# Redesigning a minibinder against a YlxP-like protein, one step at a time

The target is a YlxP-like protein from the bacterium Bhargavaea, and the sequence used here may be one domain of it. The binder is a minibinder of 92 residues. Every structure and every outcome below is computed; nobody has measured whether any of these designs binds.

Target sequence: MIVAAECEFFLYDTHSLKEKRAILQRMLTRARQQFNVSIAETDHQDLWQRAGITLAAASSSGTVAEREIDRVLNFLMSHSGWEMTSSKKYHL

Starting binder sequence: MKELKLKELEVTAKYDKKKGILSVKVKLGELKAEELQKADPKNLKLSIIAGIAIALKVLGKKYKDLKFPKTFKEYVEVAKEAYEKAKIEVVD

Backbone model:
């Protein structure tokens, strides 16, 4: 089973695409290292104050995959430099 | 059976607009034989499919004039077809 989430973030204090990309690179790299997840920026790549992120976890157990997604969402939301403005979850 | 951590799973997608060719490459990084023997094949397949779906979504936002899927569920279905039609190429 694949469990996925599409989420959007607003970045309060970025003043360039370079600053945004540094935050994204750090957060996405940490997520990939700490969790068994595929994750990438999939929208708003040319905007410095917004980020669209898609993440997906796969497991033979849908419960395990969903738990992994929830852990990643909590990790992403723990960063004070941005705010999650929307999310949508998929069970596939 | 131990779930394989795919920290080095890298999915690259390219679209050649002139030729109308979409190509996707998946790298699994370096795996020890013992790790591969312990891996759950269903989890590996699903993880690759999830990675392809995310890579295709990144491309779909980049090439808006293409008839790419609108929903992530549709991206997963395309990724499943791509996985089933993939040819394995051994590279040095």

The site is mostly strand surface on the target. It offers an apolar stretch (I2, A4, L55, Y90, L92), small or polar residues (S38, T42, T54, S59) and two acids, E6 and D43.

The starting binder covers it mainly with two helices. On helix 1, L46, I49 and A50 pack on target I2, while I54 sits against target S38, T54 and L55. Nearby, K57 pairs with E6 and K61 with D43. On helix 2, F72 packs among A4, T54, Y90 and L92, with K73 and V76 against L92. Two loop residues, E3 and N43, reach S59.

Each step tries replacements on the best design so far, the incumbent. The starting binder is the first incumbent.

## I54L and K57R

What happens when helix 1 trades I to L at position 54 and K to R at position 57? Computed binding goes down. L54 still packs on target S38 and T54 and picks up I39 and A40, but leaves L55. R57 keeps T42 and bonds to its backbone, yet loses the salt bridge with E6 and the hydrogen bond to T54. Losing that charge pairing may be part of the cost, though the two changes can't be separated. The incumbent stays.

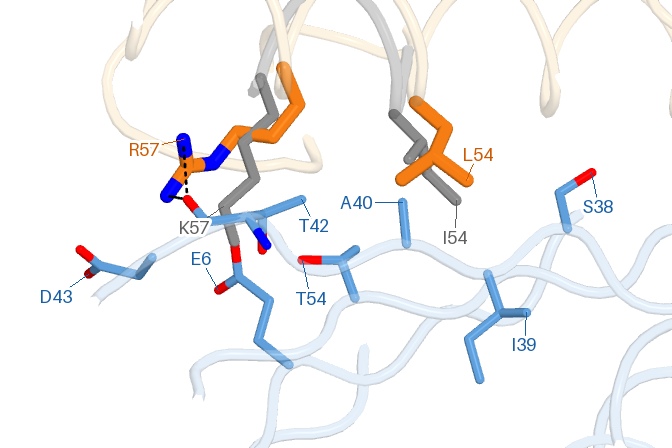
Close-up of I54L and K57R, with the old side chains gray, the new ones orange and target residues, including E6, S38 and T54, blue. In every panel, a dashed line is a polar contact in that particular model; the description keeps to bonds found in a majority of the models.

## L4M, I54E and K57R

Can position 54 take a charge? This step makes L to M at position 4, in a loop near target N36, I to E at position 54 and K to R at position 57. Computed binding falls a long way, and the model can't place the variant with confidence, so there are no new contacts to read. An acid where I54 met the apolar side chain of L55 is a plausible culprit, but it does not act alone here. The incumbent stays.

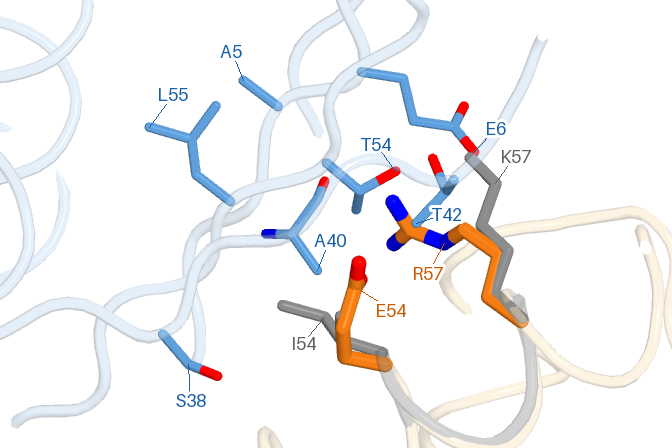
I54E and K57R laid onto the earlier design's pose, near target E6, S38, T54 and L55.

## K32T, E34T and L36I

Do residues off the interface matter? On strand 3, K to T at position 32, E to T at position 34 and L to I at position 36 all replace side chains with no steady target contact. Computed binding goes up by a large margin. T32 and T34 still touch nothing, and I36 only grazes target R32 and V37. Their neighbors change more: Q37 now packs on S38, and K38 packs on Q33 and bonds to its backbone. In exchange, E3 loses S59 and K61 loses its salt bridge with D43. The contacts show a shifted interface, not which replacement shifted it. This design becomes the incumbent.

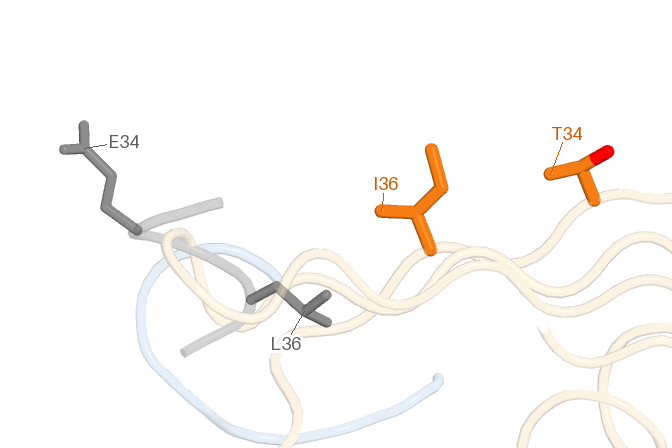
L36I and E34T, with the old binder laid onto the new pose; no target residue is close enough to be drawn.

## I54F and V76W

Would larger aromatic side chains fill the site better? The step puts I to F at position 54 on helix 1 and V to W at position 76 on helix 2. Computed binding drops sharply. Both newcomers touch more of the target: F54 spreads from S38 to L55, and W76 adds I2 to L92. Meanwhile K38 loses its contacts with Q33 and N36. The added bulk may force a less favorable fit, so more contact is not automatically better. The incumbent stays.

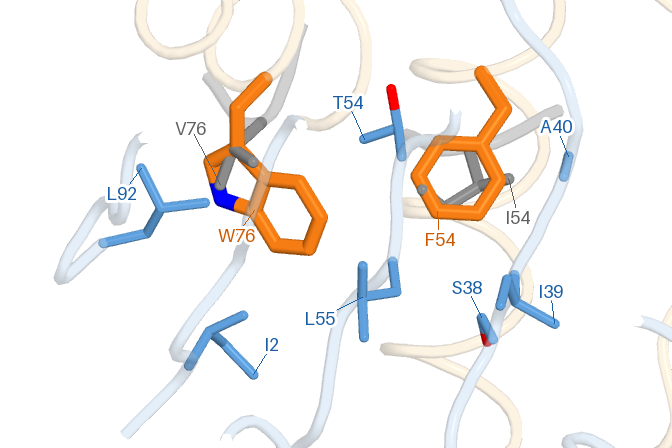
Close-up of I54F and V76W beside target I2, S38, T54, L55 and L92.

## Q37A and L46F

How much do the side chains at 37 and 46 contribute? Q to A at position 37 trims strand 3, and L to F at position 46 enlarges helix 1. Computed binding holds level. A37 still packs on target S38. F46 keeps I2 but leaves M1, while K61 regains its salt bridge with D43. Gains and losses may cancel here, and the incumbent stays.

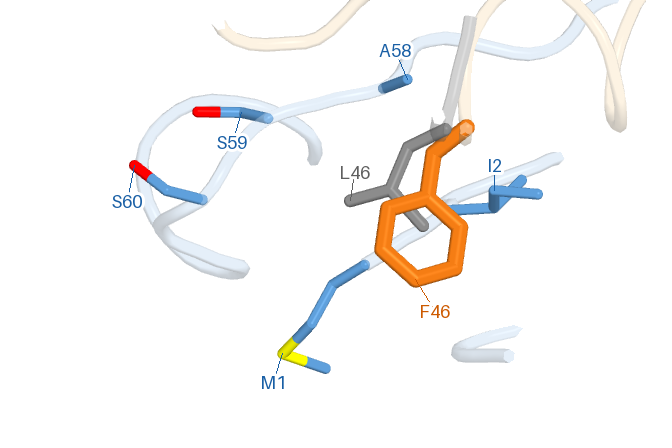
Close-up of L46F near target M1, I2 and A58.

## S47F and I54K

Does a basic residue fare differently at position 54? It arrives as I to K, along with S to F at position 47, a helix 1 site that grazes target A58. Computed binding falls steeply, again without a confident placement. Lysine's charge suits the apolar faces of L55 and A56 poorly, which may contribute, but bulky F47 is a second suspect. The incumbent stays.

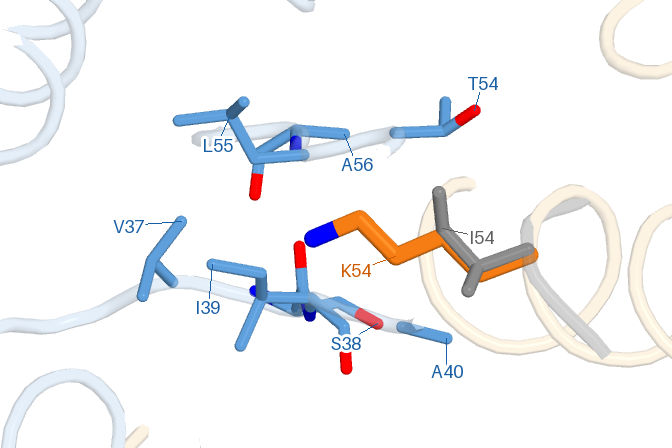
I54K laid onto the earlier design's pose, near target S38, T54, L55 and A56.

## A39E, K61E and F72Y

What if the charge at 61 is reversed? K to E at position 61 comes with A to E at position 39, in a loop near target N36, and F to Y at position 72 on helix 2. Computed binding goes down. E61 now lies close to D43, where two negative charges should repel. Y72 keeps A4, T54 and L92, gives up Y90, and its backbone bonds to E6. N43 also loses S59. The repulsion is a reasonable partial explanation, no more. The incumbent stays.

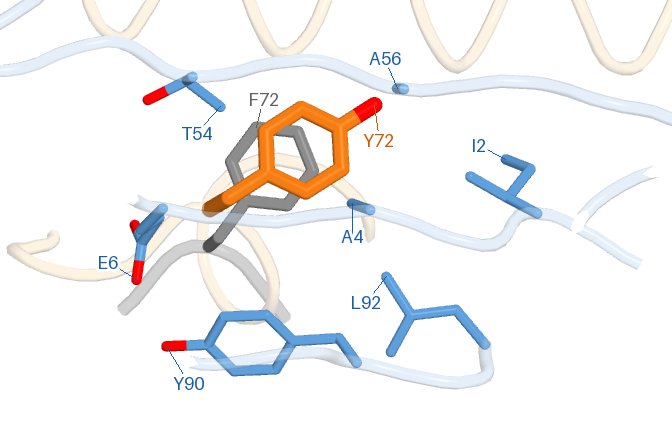
Close-up of F72Y among target A4, E6, T54, Y90 and L92.

## L46A and I54V

Can helix 1 get by with smaller apolar side chains? L to A at position 46 and I to V at position 54 both cut bulk. Computed binding stays about where it was. A46 only brushes M1, I2 and A58, and V54 makes light contact from S38 to A56. K61 regains its salt bridge with D43, which may offset the thinner packing. The incumbent stays.

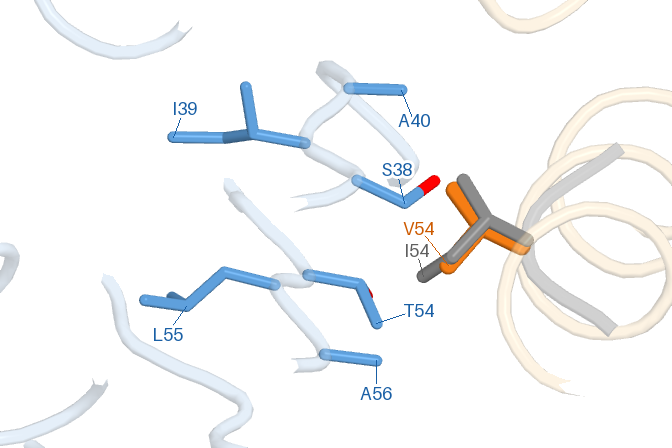
Close-up of I54V near target S38, A40, T54 and L55.

## L46I, V58T and K61R

Do three near-relatives on helix 1 behave like the originals? They are L to I at position 46, V to T at position 58 and K to R at position 61. Computed binding goes down. I46 shifts from M1 toward A58, T58 still only skims A40, E41 and T42, and R61 packs on T42 and bonds to its backbone. N43 loses A58. These modest changes don't clearly explain the drop, and the incumbent stays.

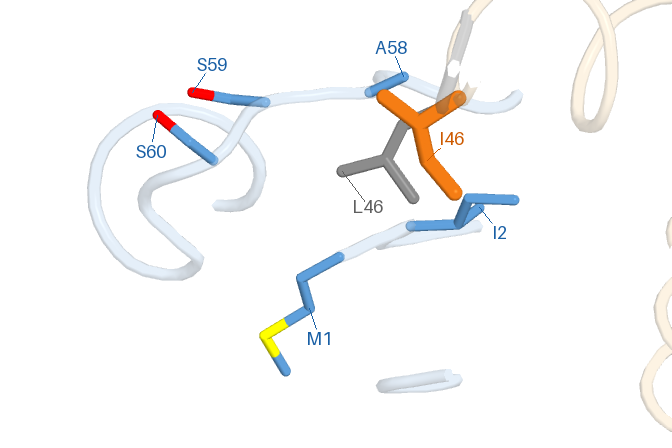
Close-up of L46I near target M1, I2 and A58.

## K7E, P41K and L46D

What does an acid do at position 46? L to D there is joined by K to E at position 7 and P to K at position 41, two loop sites without steady target contact. Computed binding goes up. D46 still packs on I2 and now bonds to the backbone of M1, something leucine's apolar side chain can't do. K61 pairs with D43 again, while K57 stops packing on T54. The new polar contact is a plausible contributor, but the loop changes came with it. This design becomes the incumbent.

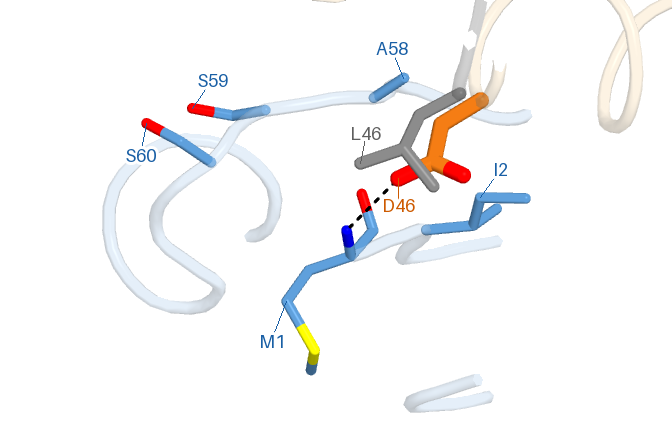
Close-up of L46D near target M1, I2 and S59.

## A50I, K61E and F72Y

Is there room for a larger residue at position 50? A to I there, facing target I2, is combined with K to E at position 61 and F to Y at position 72. Computed binding drops sharply. I50 reaches further, to S38 and A56, but I49 loses I2. E61 gives up the salt bridge and sets its negative charge against D43, the likeliest problem to judge from the contacts. Y72 loses Y90 once more. The incumbent stays.

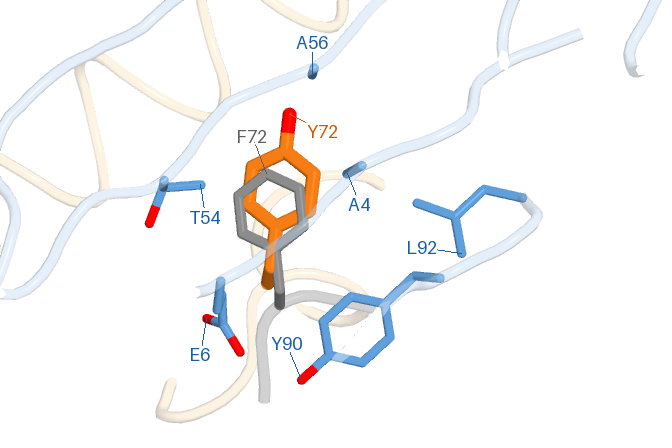
Close-up of F72Y among target A4, T54, A56, Y90 and L92.

## L31V and G60A

Can two more residues away from the target change anything? L to V at position 31 is on strand 3, and G to A at position 60 is on helix 1. Computed binding goes up. Neither site has steady target contact before or after, and the one listed change is that I54 loses A56. The contacts don't explain the gain. This design becomes the incumbent.

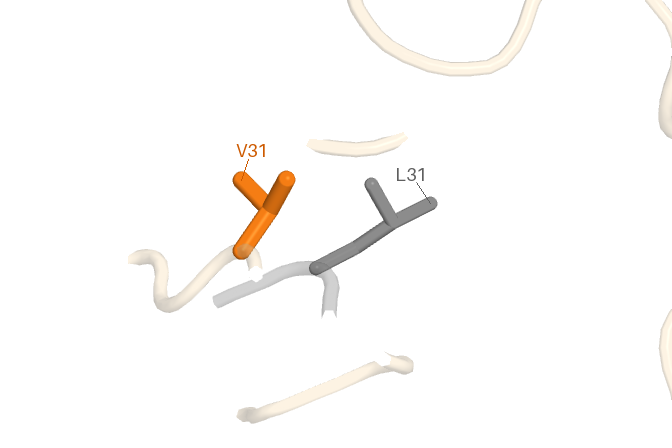
Close-up of L31V, with no target residue close enough to be drawn.

## D40H, A50G and V58I

What if position 50 shrinks instead? A to G there accompanies D to H at position 40, in a loop, and V to I at position 58. Computed binding is essentially unchanged. G50 only grazes I2, H40 gains a hydrogen bond to N36, and I58 touches the same residues as valine did. The new bond may make up for the lost packing. The incumbent stays.

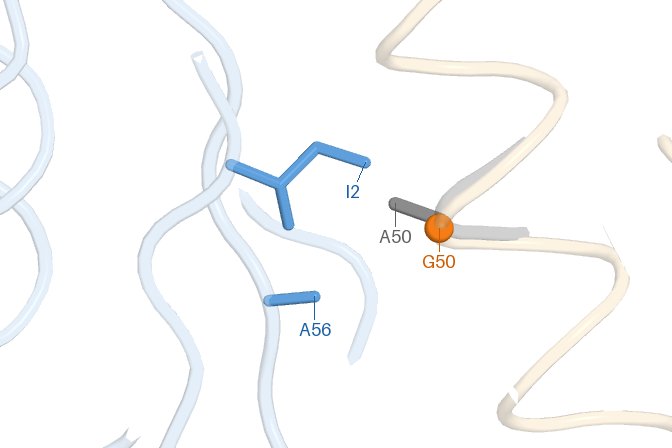
Close-up of A50G near target I2 and A56.

## I36K, Q37A and F72Y

Does strand 3 accept a lysine at position 36? I to K there comes with Q to A at position 37 and F to Y at position 72. Computed binding goes down. K36 stays on the fringe near R32, where like charges may be unwelcome. A37 still packs on S38, and Y72 keeps all of phenylalanine's contacts while adding E6 and A56. Contact alone evidently doesn't settle the matter. The incumbent stays.

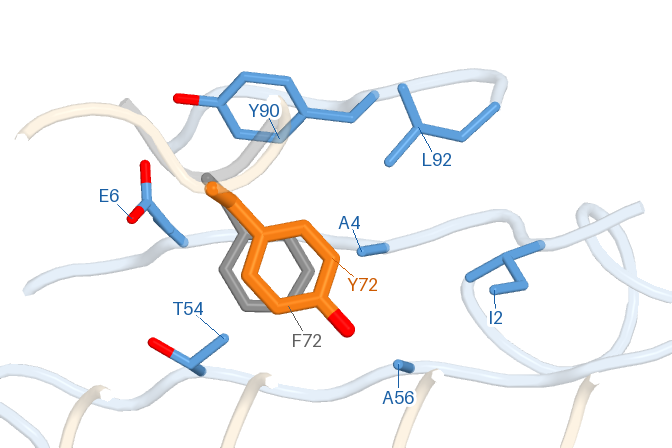
Close-up of F72Y among target A4, E6, T54, Y90 and L92.

## E35Y, F72Y and K73Q

What about an aromatic residue on strand 3? E to Y at position 35 is tried with F to Y at position 72 and K to Q at position 73. Computed binding falls a long way. Yet Y35 packs on A40, Y72 matches the old contacts, and Q73 stays on L92. The contacts don't account for so large a loss, and the incumbent stays.

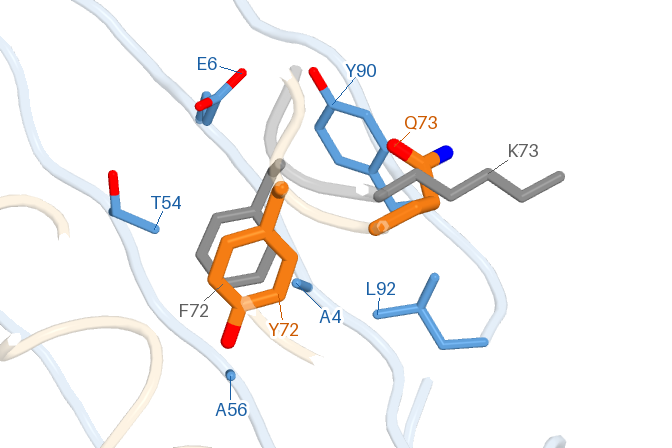
Close-up of F72Y and K73Q near target T54, Y90 and L92.

## I36V and K73E

Does the charge at position 73 matter? K to E there, on helix 2, is paired with I to V at position 36 on strand 3. Computed binding barely moves. V36 grazes R32 and V37 as before, and E73 holds L92 while adding Y90. Lysine had no charged partner here, which may be why reversing the charge costs little. The incumbent stays.

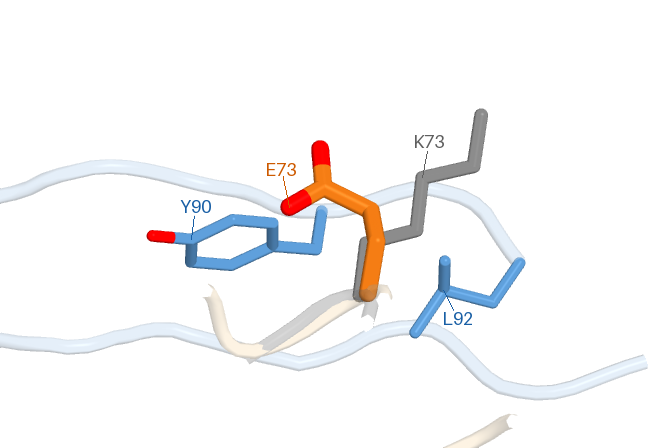
Close-up of K73E beside target Y90 and L92.

## K38L, D46L and I54H

What if two polar contacts are removed and a polar ring added? The step makes K to L at position 38, D to L at position 46 and I to H at position 54. Computed binding plunges, with no trustworthy placement. Leucine can't replace the side-chain hydrogen bonds that K38 makes to Q33 and D46 to M1, so their loss may contribute, as may histidine's polarity beside L55. The incumbent stays.

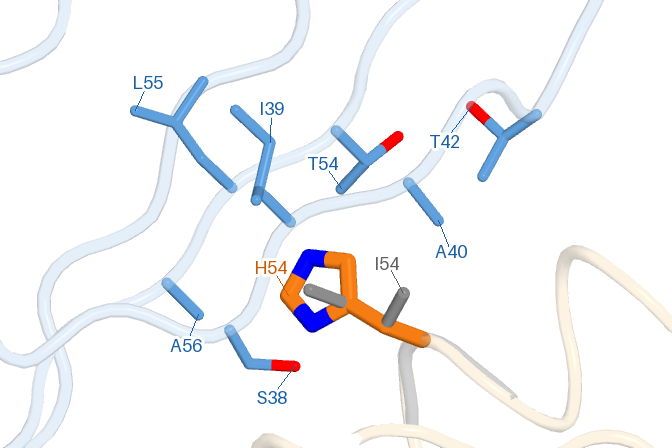
I54H laid onto the earlier design's pose, near target S38, T54, L55 and A56.

## N43D and K45E

Are the residues leading into helix 1 sensitive to charge? N to D at position 43 changes a loop contact, and K to E at position 45 changes a helix site without one. Computed binding holds steady. D43 of the binder still packs on target A58 and S59 and bonds to the backbone of S60, so the unchanged result fits the unchanged contacts. The incumbent stays.

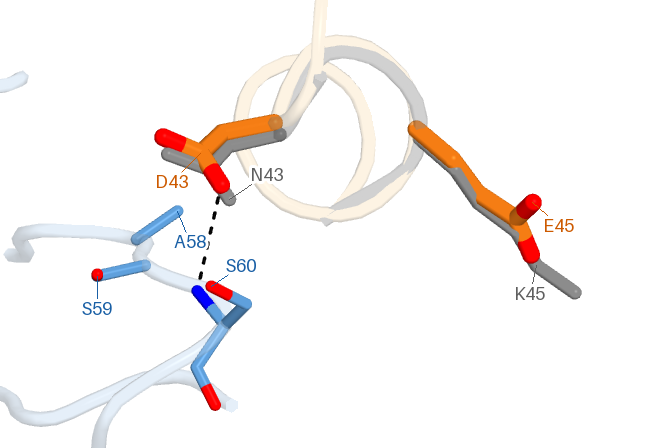
Close-up of N43D and K45E near target A58, S59 and S60.

## Q37K, V58E and L59E

Can extra charge strengthen the edge of the interface? Q to K at position 37 is on strand 3; V to E at position 58 and L to E at position 59 are on helix 1. Computed binding goes down. K37 packs on V37 and S38, and E35 gains a salt bridge with R32. But K38 loses its bond to Q33, and E58 presses a charge against apolar A40, a possible cost. The incumbent stays.

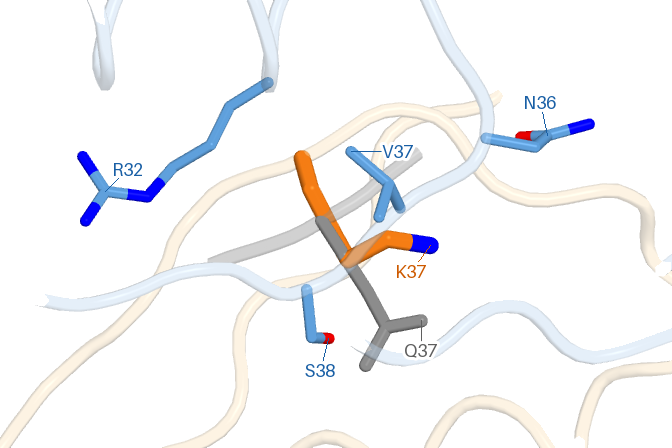
Close-up of Q37K near target R32, N36, V37 and S38.

## The final design

The best design is the incumbent set by L31V and G60A, which also carries K32T, E34T, L36I, K7E, P41K and L46D. Its computed binding is far above the starting binder's, and its modelled interface is confident.

Final binder sequence: MKELKLEELEVTAKYDKKKGILSVKVKLGEVTATEIQKADKKNLKDSIIAGIAIALKVLAKKYKDLKFPKTFKEYVEVAKEAYEKAKIEVVD

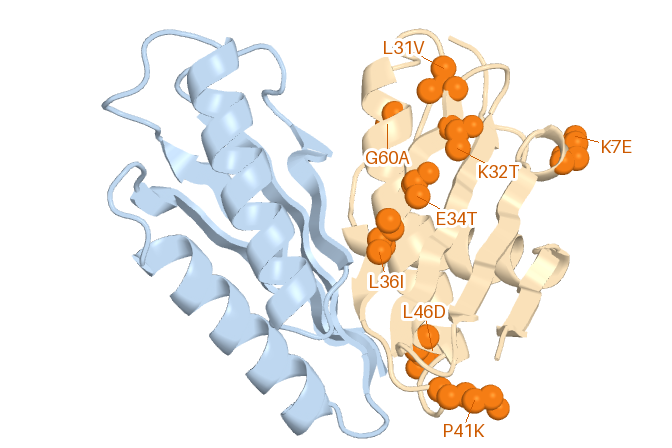
The whole final complex, with the target pale blue, the binder pale orange and the side chains that differ from the start shown as orange spheres.

## What this target wants from a binder

The predictions favor an apolar, medium-sized side chain at position 54, against target S38, T54 and L55. Isoleucine is the safest choice and valine held level, while steps with glutamate, lysine, histidine or phenylalanine there all fell far. Leucine also did worse, though alongside K57R.

Around that center, charges should match. Lysine at 57 faces E6, and both steps that made it arginine lost ground. Lysine at 61 faces D43, and both steps that made it glutamate lost ground too. At 46, aspartate can bond to the backbone of M1 and came with a gain, though two loop changes came with it. At 38, lysine reaches the backbone of Q33; its one replacement was in a step that failed badly.

Phenylalanine at 72 looks worth keeping among A4, T54, Y90 and L92. Every step with tyrosine there did worse, but never with tyrosine alone. Position 50 seems to prefer a small residue, and 58 an uncharged, apolar one. Positions 43 and 73 look more forgiving, since a step with an acid at each held level.

Two cautions remain. Extra contact is a poor guide by itself, as the phenylalanine at 54 and tryptophan at 76 suggest. And both the strand 3 changes and the L31V and G60A pair raised computed binding mostly from sites that barely meet the target, if at all, so the parts of a binder that face away deserve attention too.